# An antibody meets an archaeal GIY-YIG domain

The target is a GIY-YIG domain-containing protein from Archaeoglobales, possibly just one domain of the full protein. The site is a helical stretch and the loops around it, and the binder is an antibody Fv.

Target sequence: MVKGRSYILVLKLDRESIVEVGALGKIVFKPGYYLYVGSAKVGVSRICRHFRREKKLKWHIDYLSVVAEPLHAYLFHREECDVAAMLAERFECIPRFGCSDCLCRSHLFYSAKLPTFHAPILRPEDCR

Starting antibody: VH: EVQLVESGGGLVQPKGSLKLSCAASGFTDKRYVDNWVRQAPGKGLEWVARIFGEEANYATYYADSVKDRFTISRDDSQSMLYLQMNNLKTEDTAMYYCVRKIVEKNDYLPNDGFDYWGQGTLVTVSA VL: DIQMTQSTSSLSASLGDRVTISCRASQDIYNELNWYQQKPDGTVKVLIYYASNLQSGVPSRFSGSGSGTDYSLTISNLEQEDIATYFCQQTVSTGYTFGGGTKLEIK

Co-folded model of the target and the binder:
Amino acid sequence: MVKGRSYILVLKLDRESIVEVGALGKIVFKPGYYLYVGSAKVGVSRICRHFRREKKLKWHIDYLSVVAEPLHAYLFHREECDVAAMLAERFECIPRFGCSDCLCRSHLFYSAKLPTFHAPILRPEDCR
Amino acid sequence: EVQLVESGGGLVQPKGSLKLSCAASGFTDKRYVDNWVRQAPGKGLEWVARIFGEEANYATYYADSVKDRFTISRDDSQSMLYLQMNNLKTEDTAMYYCVRKIVEKNDYLPNDGFDYWGQGTLVTVSA
Amino acid sequence: DIQMTQSTSSLSASLGDRVTISCRASQDIYNELNWYQQKPDGTVKVLIYYASNLQSGVPSRFSGSGSGTDYSLTISNLEQEDIATYFCQQTVSTGYTFGGGTKLEIK
Repeated sequence: MVKGRSYILVLKLDRESIVEVGALGKIVFKPGYYLYVGSAKVGVSRICRHFRREKKLKWHIDYLSVVAEPLHAYLFHREECDVAAMLAERFECIPRFGCSDCLCRSHLFYSAKLPTFHAPILRPEDCR
Repeated sequence: EVQLVESGGGLVQPKGSLKLSCAASGFTDKRYVDNWVRQAPGKGLEWVARIFGEEANYATYYADSVKDRFTISRDDSQSMLYLQMNNLKTEDTAMYYCVRKIVEKNDYLPNDGFDYWGQGTLVTVSA
Repeated sequence: DIQMTQSTSSLSASLGDRVTISCRASQDIYNELNWYQQKPDGTVKVLIYYASNLQSGVPSRFSGSGSGTDYSLTISNLEQEDIATYFCQQTVSTGYTFGGGTKLEIK
């Protein structure tokens, strides 16, 4: 079983989409790849939830994952906020997305190219 | 070409304060993560503090040994890194190195190599 | 906190030798380990990142290996310029803990 303290979920968006993200309101998402940082402290089941399209909309990421295809997740033994801060150095961010417990600007990032990381990968087939 | 130059070290008494500076020059990249690393005389290396860039709201992290006494900060417009050291102890006596990691757009997370090191500035805490 | 142990504090070898420096972590660090060289004049540079990746500009006689809790730095065909102290470092946790160092001398 793959383990970690935090994760990066990679999603693909094929076309520009306008998504209402809870209290954040309507956000225009350009096509490309999105990187979402979350906590894996309670295990991989939370990550596997993101691979399902039919779910209750609880977190900001749930609204995006309805239109964007979740590809896989990378697992890290770093704290969630540290991973978000490090992604902010590398990638354009979606401000105030999913960062209720951190001092970071965002937990959602954008890349025009498919990014890769030197970390264990959790794929949808690992969640069956 | 690329250079990190520390300054501000010196002799200080216990419970005193000192502010270290690090001037960066020759770097063309706009995104980096900066650190202070220290080495007590005759001892090994010890990470002290880390500061991220503007996109990460300048998030900071500290070693337990210096938490609440030291403050790392940076001024991107002047290419400076700082370490404010308060309530100094004899255990803080060390060479202090300014360390920079250049952040690339893709790959190498969790590659946190400390890419560039300065020559160091000596801090001596002595009664 | 993750403790990093370099059990050999100093090591002597001859020019041309193959030298291996060991580093052990107190828990699994998932290959998040770097190696640094500190020359006698105090200058420091990174040699290896993520356990086995050679930093650009570092001679190919340096290599890193290991996994889990046990890691090694190998220097093949030892040269005079390799006189230095070598440190491992974990990057899994915010502590970024270094090993105690291994001083390499040439006889």

HC and LC mark the antibody's heavy and light chains, each numbered sequentially rather than by an antibody scheme. Every step mutates the parent, meaning the best design so far. All structures and outcomes are computed predictions, and none has been confirmed by experiment.

## Charged residues of the heavy chain

Step 1: what happens on changing HC arginine 31 to aspartate, in CDR-H1?

Result: the mutant ranks worse, so the parent stays. HC Arg31 hydrogen-bonds to the backbone of target Glu89, whereas the mutant cannot be placed reliably. Aspartate is shorter, lacks arginine's hydrogen-bond donors and may be repelled by the glutamate.

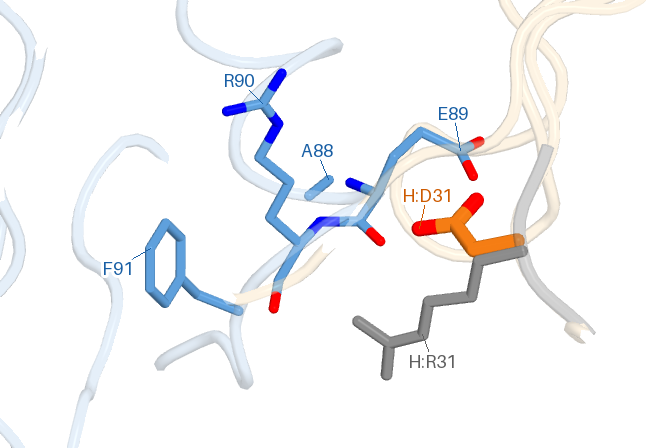
HC arginine 31 to aspartate on the parent's pose near target Glu89 and Arg90, with the old side chain gray, the new one orange and target residues blue. These views use one predicted model apiece and draw its polar contacts as dashes; the description keeps to bonds found in a majority of the models.

Step 2: how does HC aspartate 107 to tyrosine fare in CDR-H3?

Result: it underperforms in silico and is dropped. HC Asp107 bonds to target Arg90 through its own backbone, but with tyrosine the model settles on no trustworthy arrangement. Losing a negative charge near the arginine, or adding bulk, could be responsible.

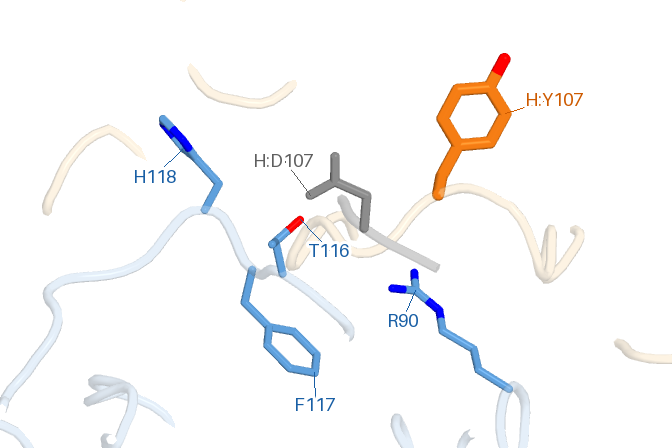
HC aspartate 107 to tyrosine, with target Arg90, Thr116, Phe117 and His118.

Step 3: what about HC aspartate 112 to asparagine, in the same loop?

Result: this comes out behind in the prediction and is discarded. HC Asp112 forms a salt bridge with target Arg78, while the mutant's placement is uncertain. Asparagine is nearly the same size but neutral, which suggests that the charge matters.

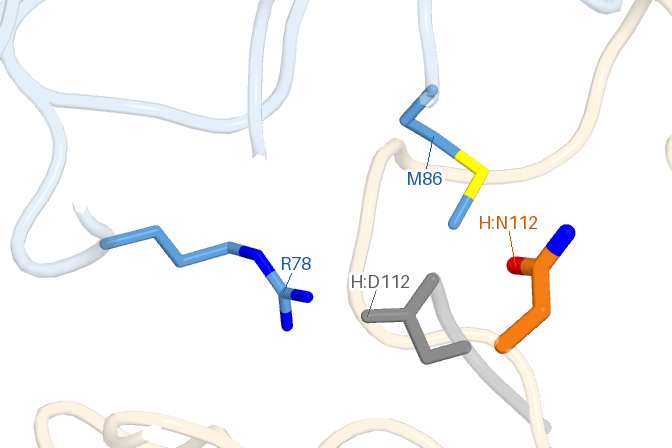
HC aspartate 112 to asparagine, with target Arg78 and Met86.

## Glu89 and the loop around His118

Step 4: what comes of pairing HC glycine 53 to serine, in CDR-H2, with HC tyrosine 108 to glycine, in CDR-H3?

Result: the pair ranks better and becomes the parent. HC Ser53 keeps glycine's backbone hydrogen bond to target Glu89 and adds one through its hydroxyl. HC Tyr108 only grazed target Arg90, Thr116 and His118, and glycine merely brushes Thr116.

Elsewhere, HC Tyr61 gains hydrogen bonds to the backbone of target Cys81 and Asp82, and LC Tyr30 packs against target Pro120. Salt bridges from HC Glu55 to target Arg105 and from LC Glu32 to target Arg78 disappear, as does the HC Asp107 backbone bond to target Arg90. Because the mutations arrive together, neither can claim the credit.

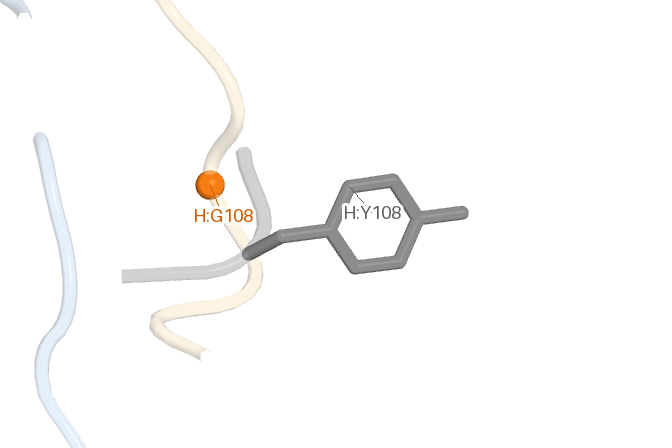
HC tyrosine 108 to glycine, with the old binder laid onto the new pose and no target residue close enough to draw.

Step 5: what does HC leucine 109 to glutamine do in CDR-H3?

Result: it is predicted to stabilize the complex and is carried forward. Leucine rested against target His118, while glutamine hydrogen-bonds to target Thr116. A polar amide may suit these polar neighbors better than a purely hydrophobic side chain.

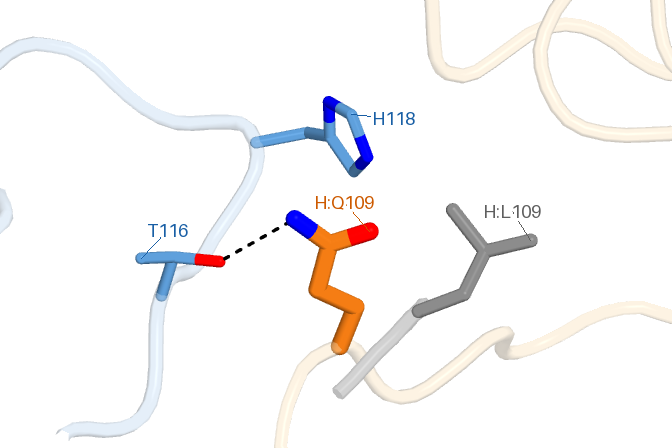
HC leucine 109 to glutamine, with target Thr116 and His118.

Step 6: how does LC tyrosine 50 to glutamine compare, in CDR-L2?

Result: the ranking hardly moves, and tyrosine stays. Both side chains lie against target His118, and in the mutant LC Glu32 gains a hydrogen bond to that histidine. An aromatic ring seems optional here.

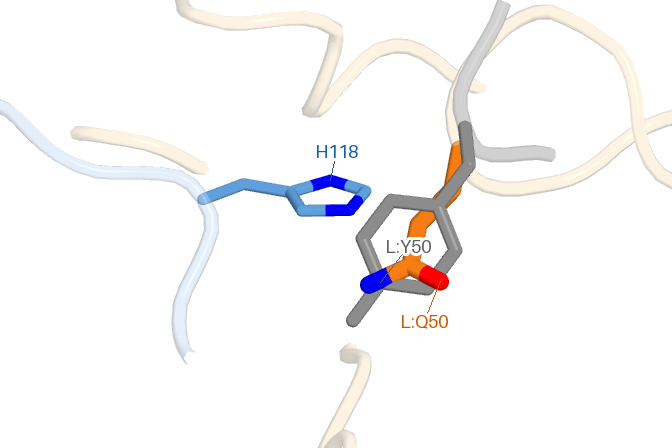
LC tyrosine 50 to glutamine, with target His118.

## CDR-H2 and CDR-H3 along the helix and its flanks

Step 7: what follows from HC serine 53 to phenylalanine?

Result: the mutant ranks far worse and is rejected. Serine holds target Glu89 through both backbone and side chain, whereas phenylalanine yields no dependable model of the complex. Its ring cannot replace the hydroxyl and is probably too large so close to the helix.

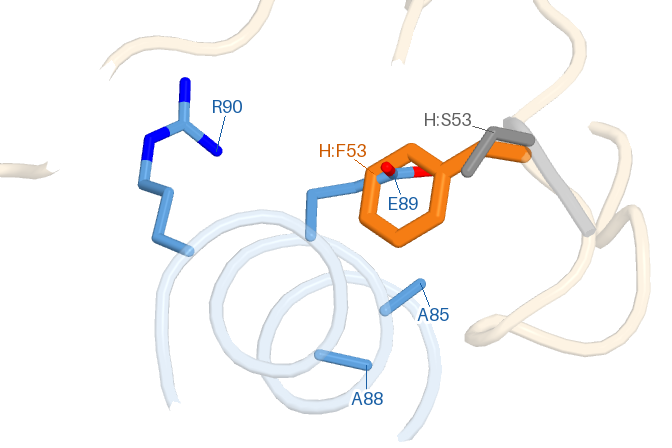
HC serine 53 to phenylalanine on the parent's pose, with target Ala85, Ala88, Glu89 and Arg90.

Step 8: and HC aspartate 112 to tyrosine?

Result: it comes out far behind, leaving the parent unchanged. Tyrosine cannot reproduce the salt bridge to target Arg78, and the docking becomes uncertain. Together with asparagine in step 3, this points to a need for negative charge, with bulk perhaps an extra cost.

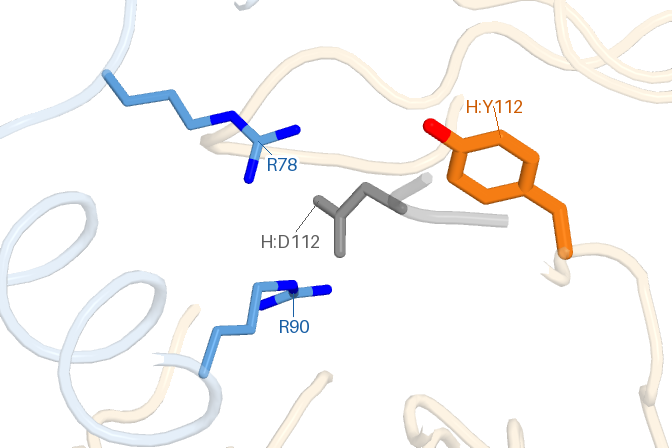
HC aspartate 112 to tyrosine on the parent's pose, with target Arg78 and Arg90.

Step 9: what happens with HC glycine 108 to tyrosine, restoring the original residue?

Result: it outperforms the parent in silico and is kept. In this parent, HC Gly108 makes a backbone-to-backbone hydrogen bond with target Thr116. Tyrosine preserves that bond and nestles against target Phe91, Lys113 and Pro115, a likely source of the gain. HC Asp107 also picks up packing and a salt bridge with target Arg90, although HC Gln109 loses its bond to target Thr116.

This hints that serine was the useful half of step 4, but position 109 has changed in between, so the comparison is imperfect.

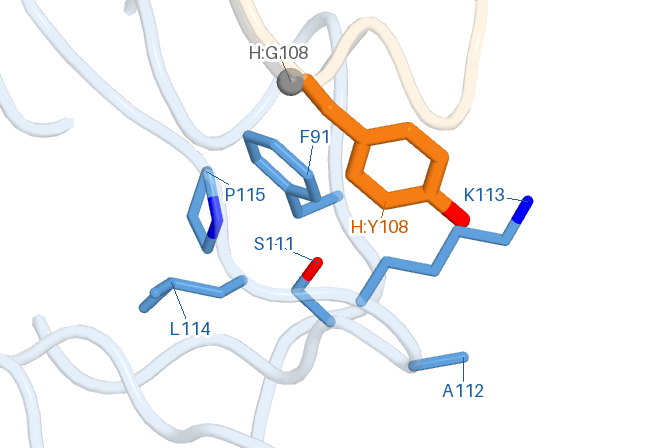
HC glycine 108 to tyrosine, with target residues including Phe91, Lys113 and Pro115.

Step 10: where does HC asparagine 57 to serine, in CDR-H2, leave the design?

Result: it ranks about level, and asparagine is retained. HC Asn57 packs against target Leu103 and hydrogen-bonds to its backbone, while the shorter serine only skims Leu103 and Arg105. Those contacts apparently contribute little.

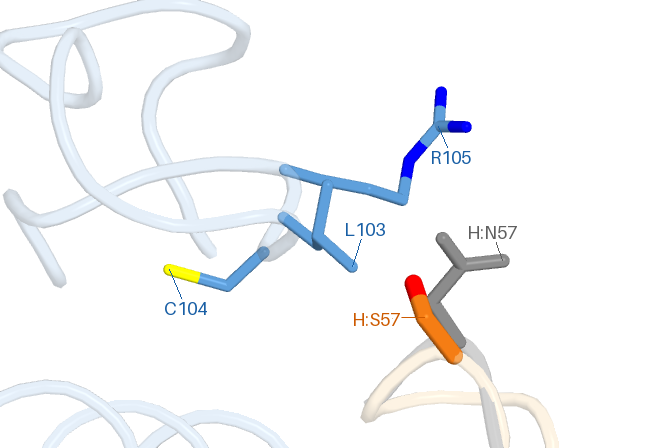
HC asparagine 57 to serine, with target Leu103, Cys104 and Arg105.

## The His77 loop and the helix face

Step 11: what is the effect of LC valine 92 to serine, in CDR-L3?

Result: the mutant comes out ahead in the prediction and takes over as parent. Valine packed against target His77, whereas serine makes only glancing contact with His77 and Arg78. Around it, LC Ile2 now packs on that histidine, LC Gln27 trades a hydrogen bond to it for packing, and the LC Asp28 backbone bonds to it. Serine's own contacts do not explain the gain, but a smaller residue may let its neighbors close in.

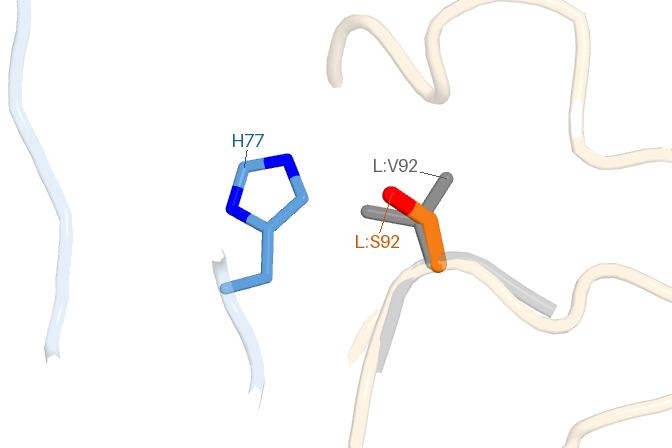
LC valine 92 to serine, with target His77.

Step 12: how does HC serine 53 to proline perform?

Result: it is predicted to destabilize the complex severely, so serine remains. No convincing binding arrangement emerges. Proline has neither a hydroxyl nor a backbone NH, so it probably cannot maintain serine's hydrogen bonds to target Glu89, and it may also distort the loop.

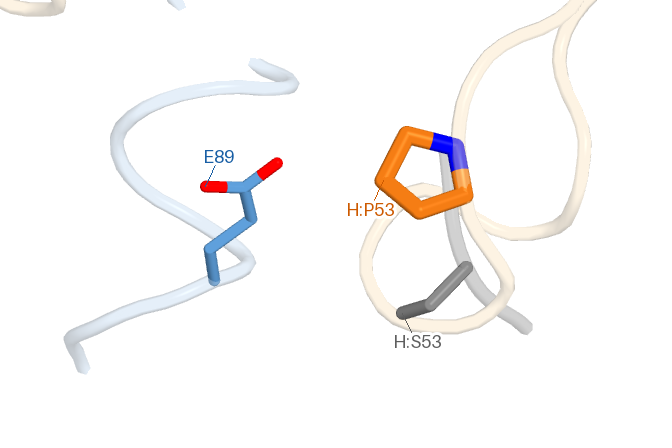
HC serine 53 to proline, with target Glu89.

Step 13: what does LC serine 93 to alanine change in CDR-L3?

Result: the prediction is essentially a tie, and the parent stands. Either residue sits at the fringe of target His77 and Arg78, so the hydroxyl appears to do little.

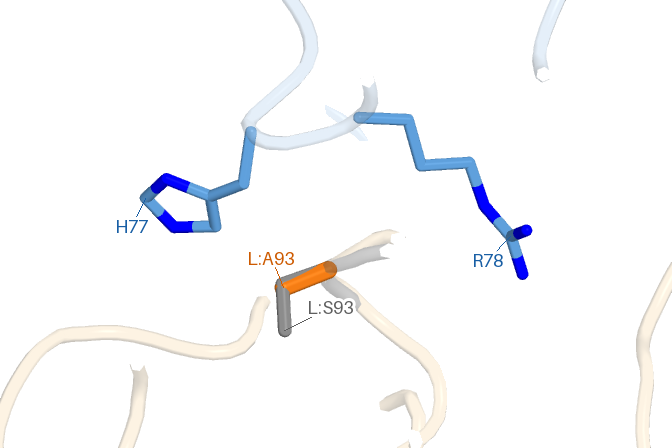
LC serine 93 to alanine, with target His77 and Arg78.

Step 14: what about HC asparagine 111 to histidine, in CDR-H3?

Result: it performs much like the parent in silico and is not adopted. Both residues hydrogen-bond to target Arg90 through their backbone, which may be why the side-chain swap matters so little.

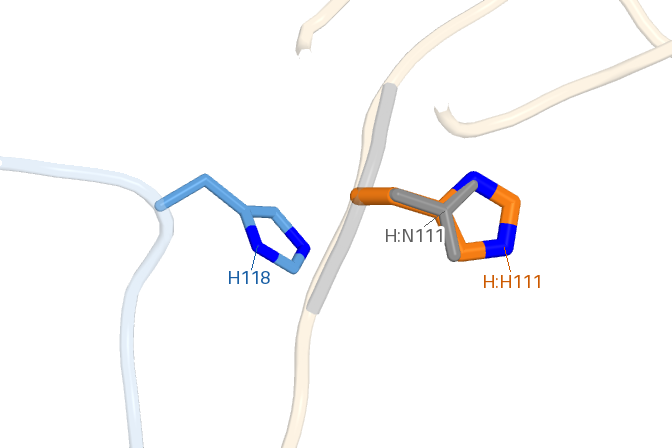
HC asparagine 111 to histidine, with target His118.

## The whole interface

The best design comes from step 11. It ranks far better than the start and has a confidently predicted interface. With HC Tyr108 restored, its net mutations are HC glycine 53 to serine, HC leucine 109 to glutamine and LC valine 92 to serine.

Final antibody: VH: EVQLVESGGGLVQPKGSLKLSCAASGFTDKRYVDNWVRQAPGKGLEWVARIFSEEANYATYYADSVKDRFTISRDDSQSMLYLQMNNLKTEDTAMYYCVRKIVEKNDYQPNDGFDYWGQGTLVTVSA VL: DIQMTQSTSSLSASLGDRVTISCRASQDIYNELNWYQQKPDGTVKVLIYYASNLQSGVPSRFSGSGSGTDYSLTISNLEQEDIATYFCQQTSSTGYTFGGGTKLEIK

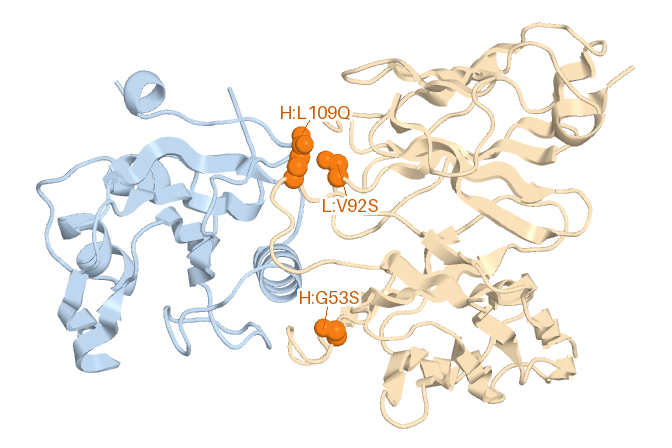
The final complex, with the target pale blue, the binder pale orange and side chains that differ from the start as orange spheres.

## What this target wants

At target Glu89, the predictions favor hydrogen-bond donors: arginine at HC 31 and a small residue with a free backbone NH, such as serine, at HC 53. For target Arg78 and Arg90, they favor aspartates at HC 112 and HC 107, which form salt bridges in the final model.

Along the target loop that runs to His118, tyrosine is preferred over glycine at HC 108, where it packs against target Phe91, Lys113 and Pro115. Glutamine is preferred over leucine at HC 109, though it ends up packing on target His118 without its earlier hydrogen bond. Near target His77, a small serine at LC 92 fares better than valine. LC 50, LC 93, HC 57 and HC 111 each tolerate the one substitution tried.

The predictions argue against aspartate at HC 31, tyrosine at HC 107, loss of the negative charge at HC 112, and a bulky ring or proline at HC 53.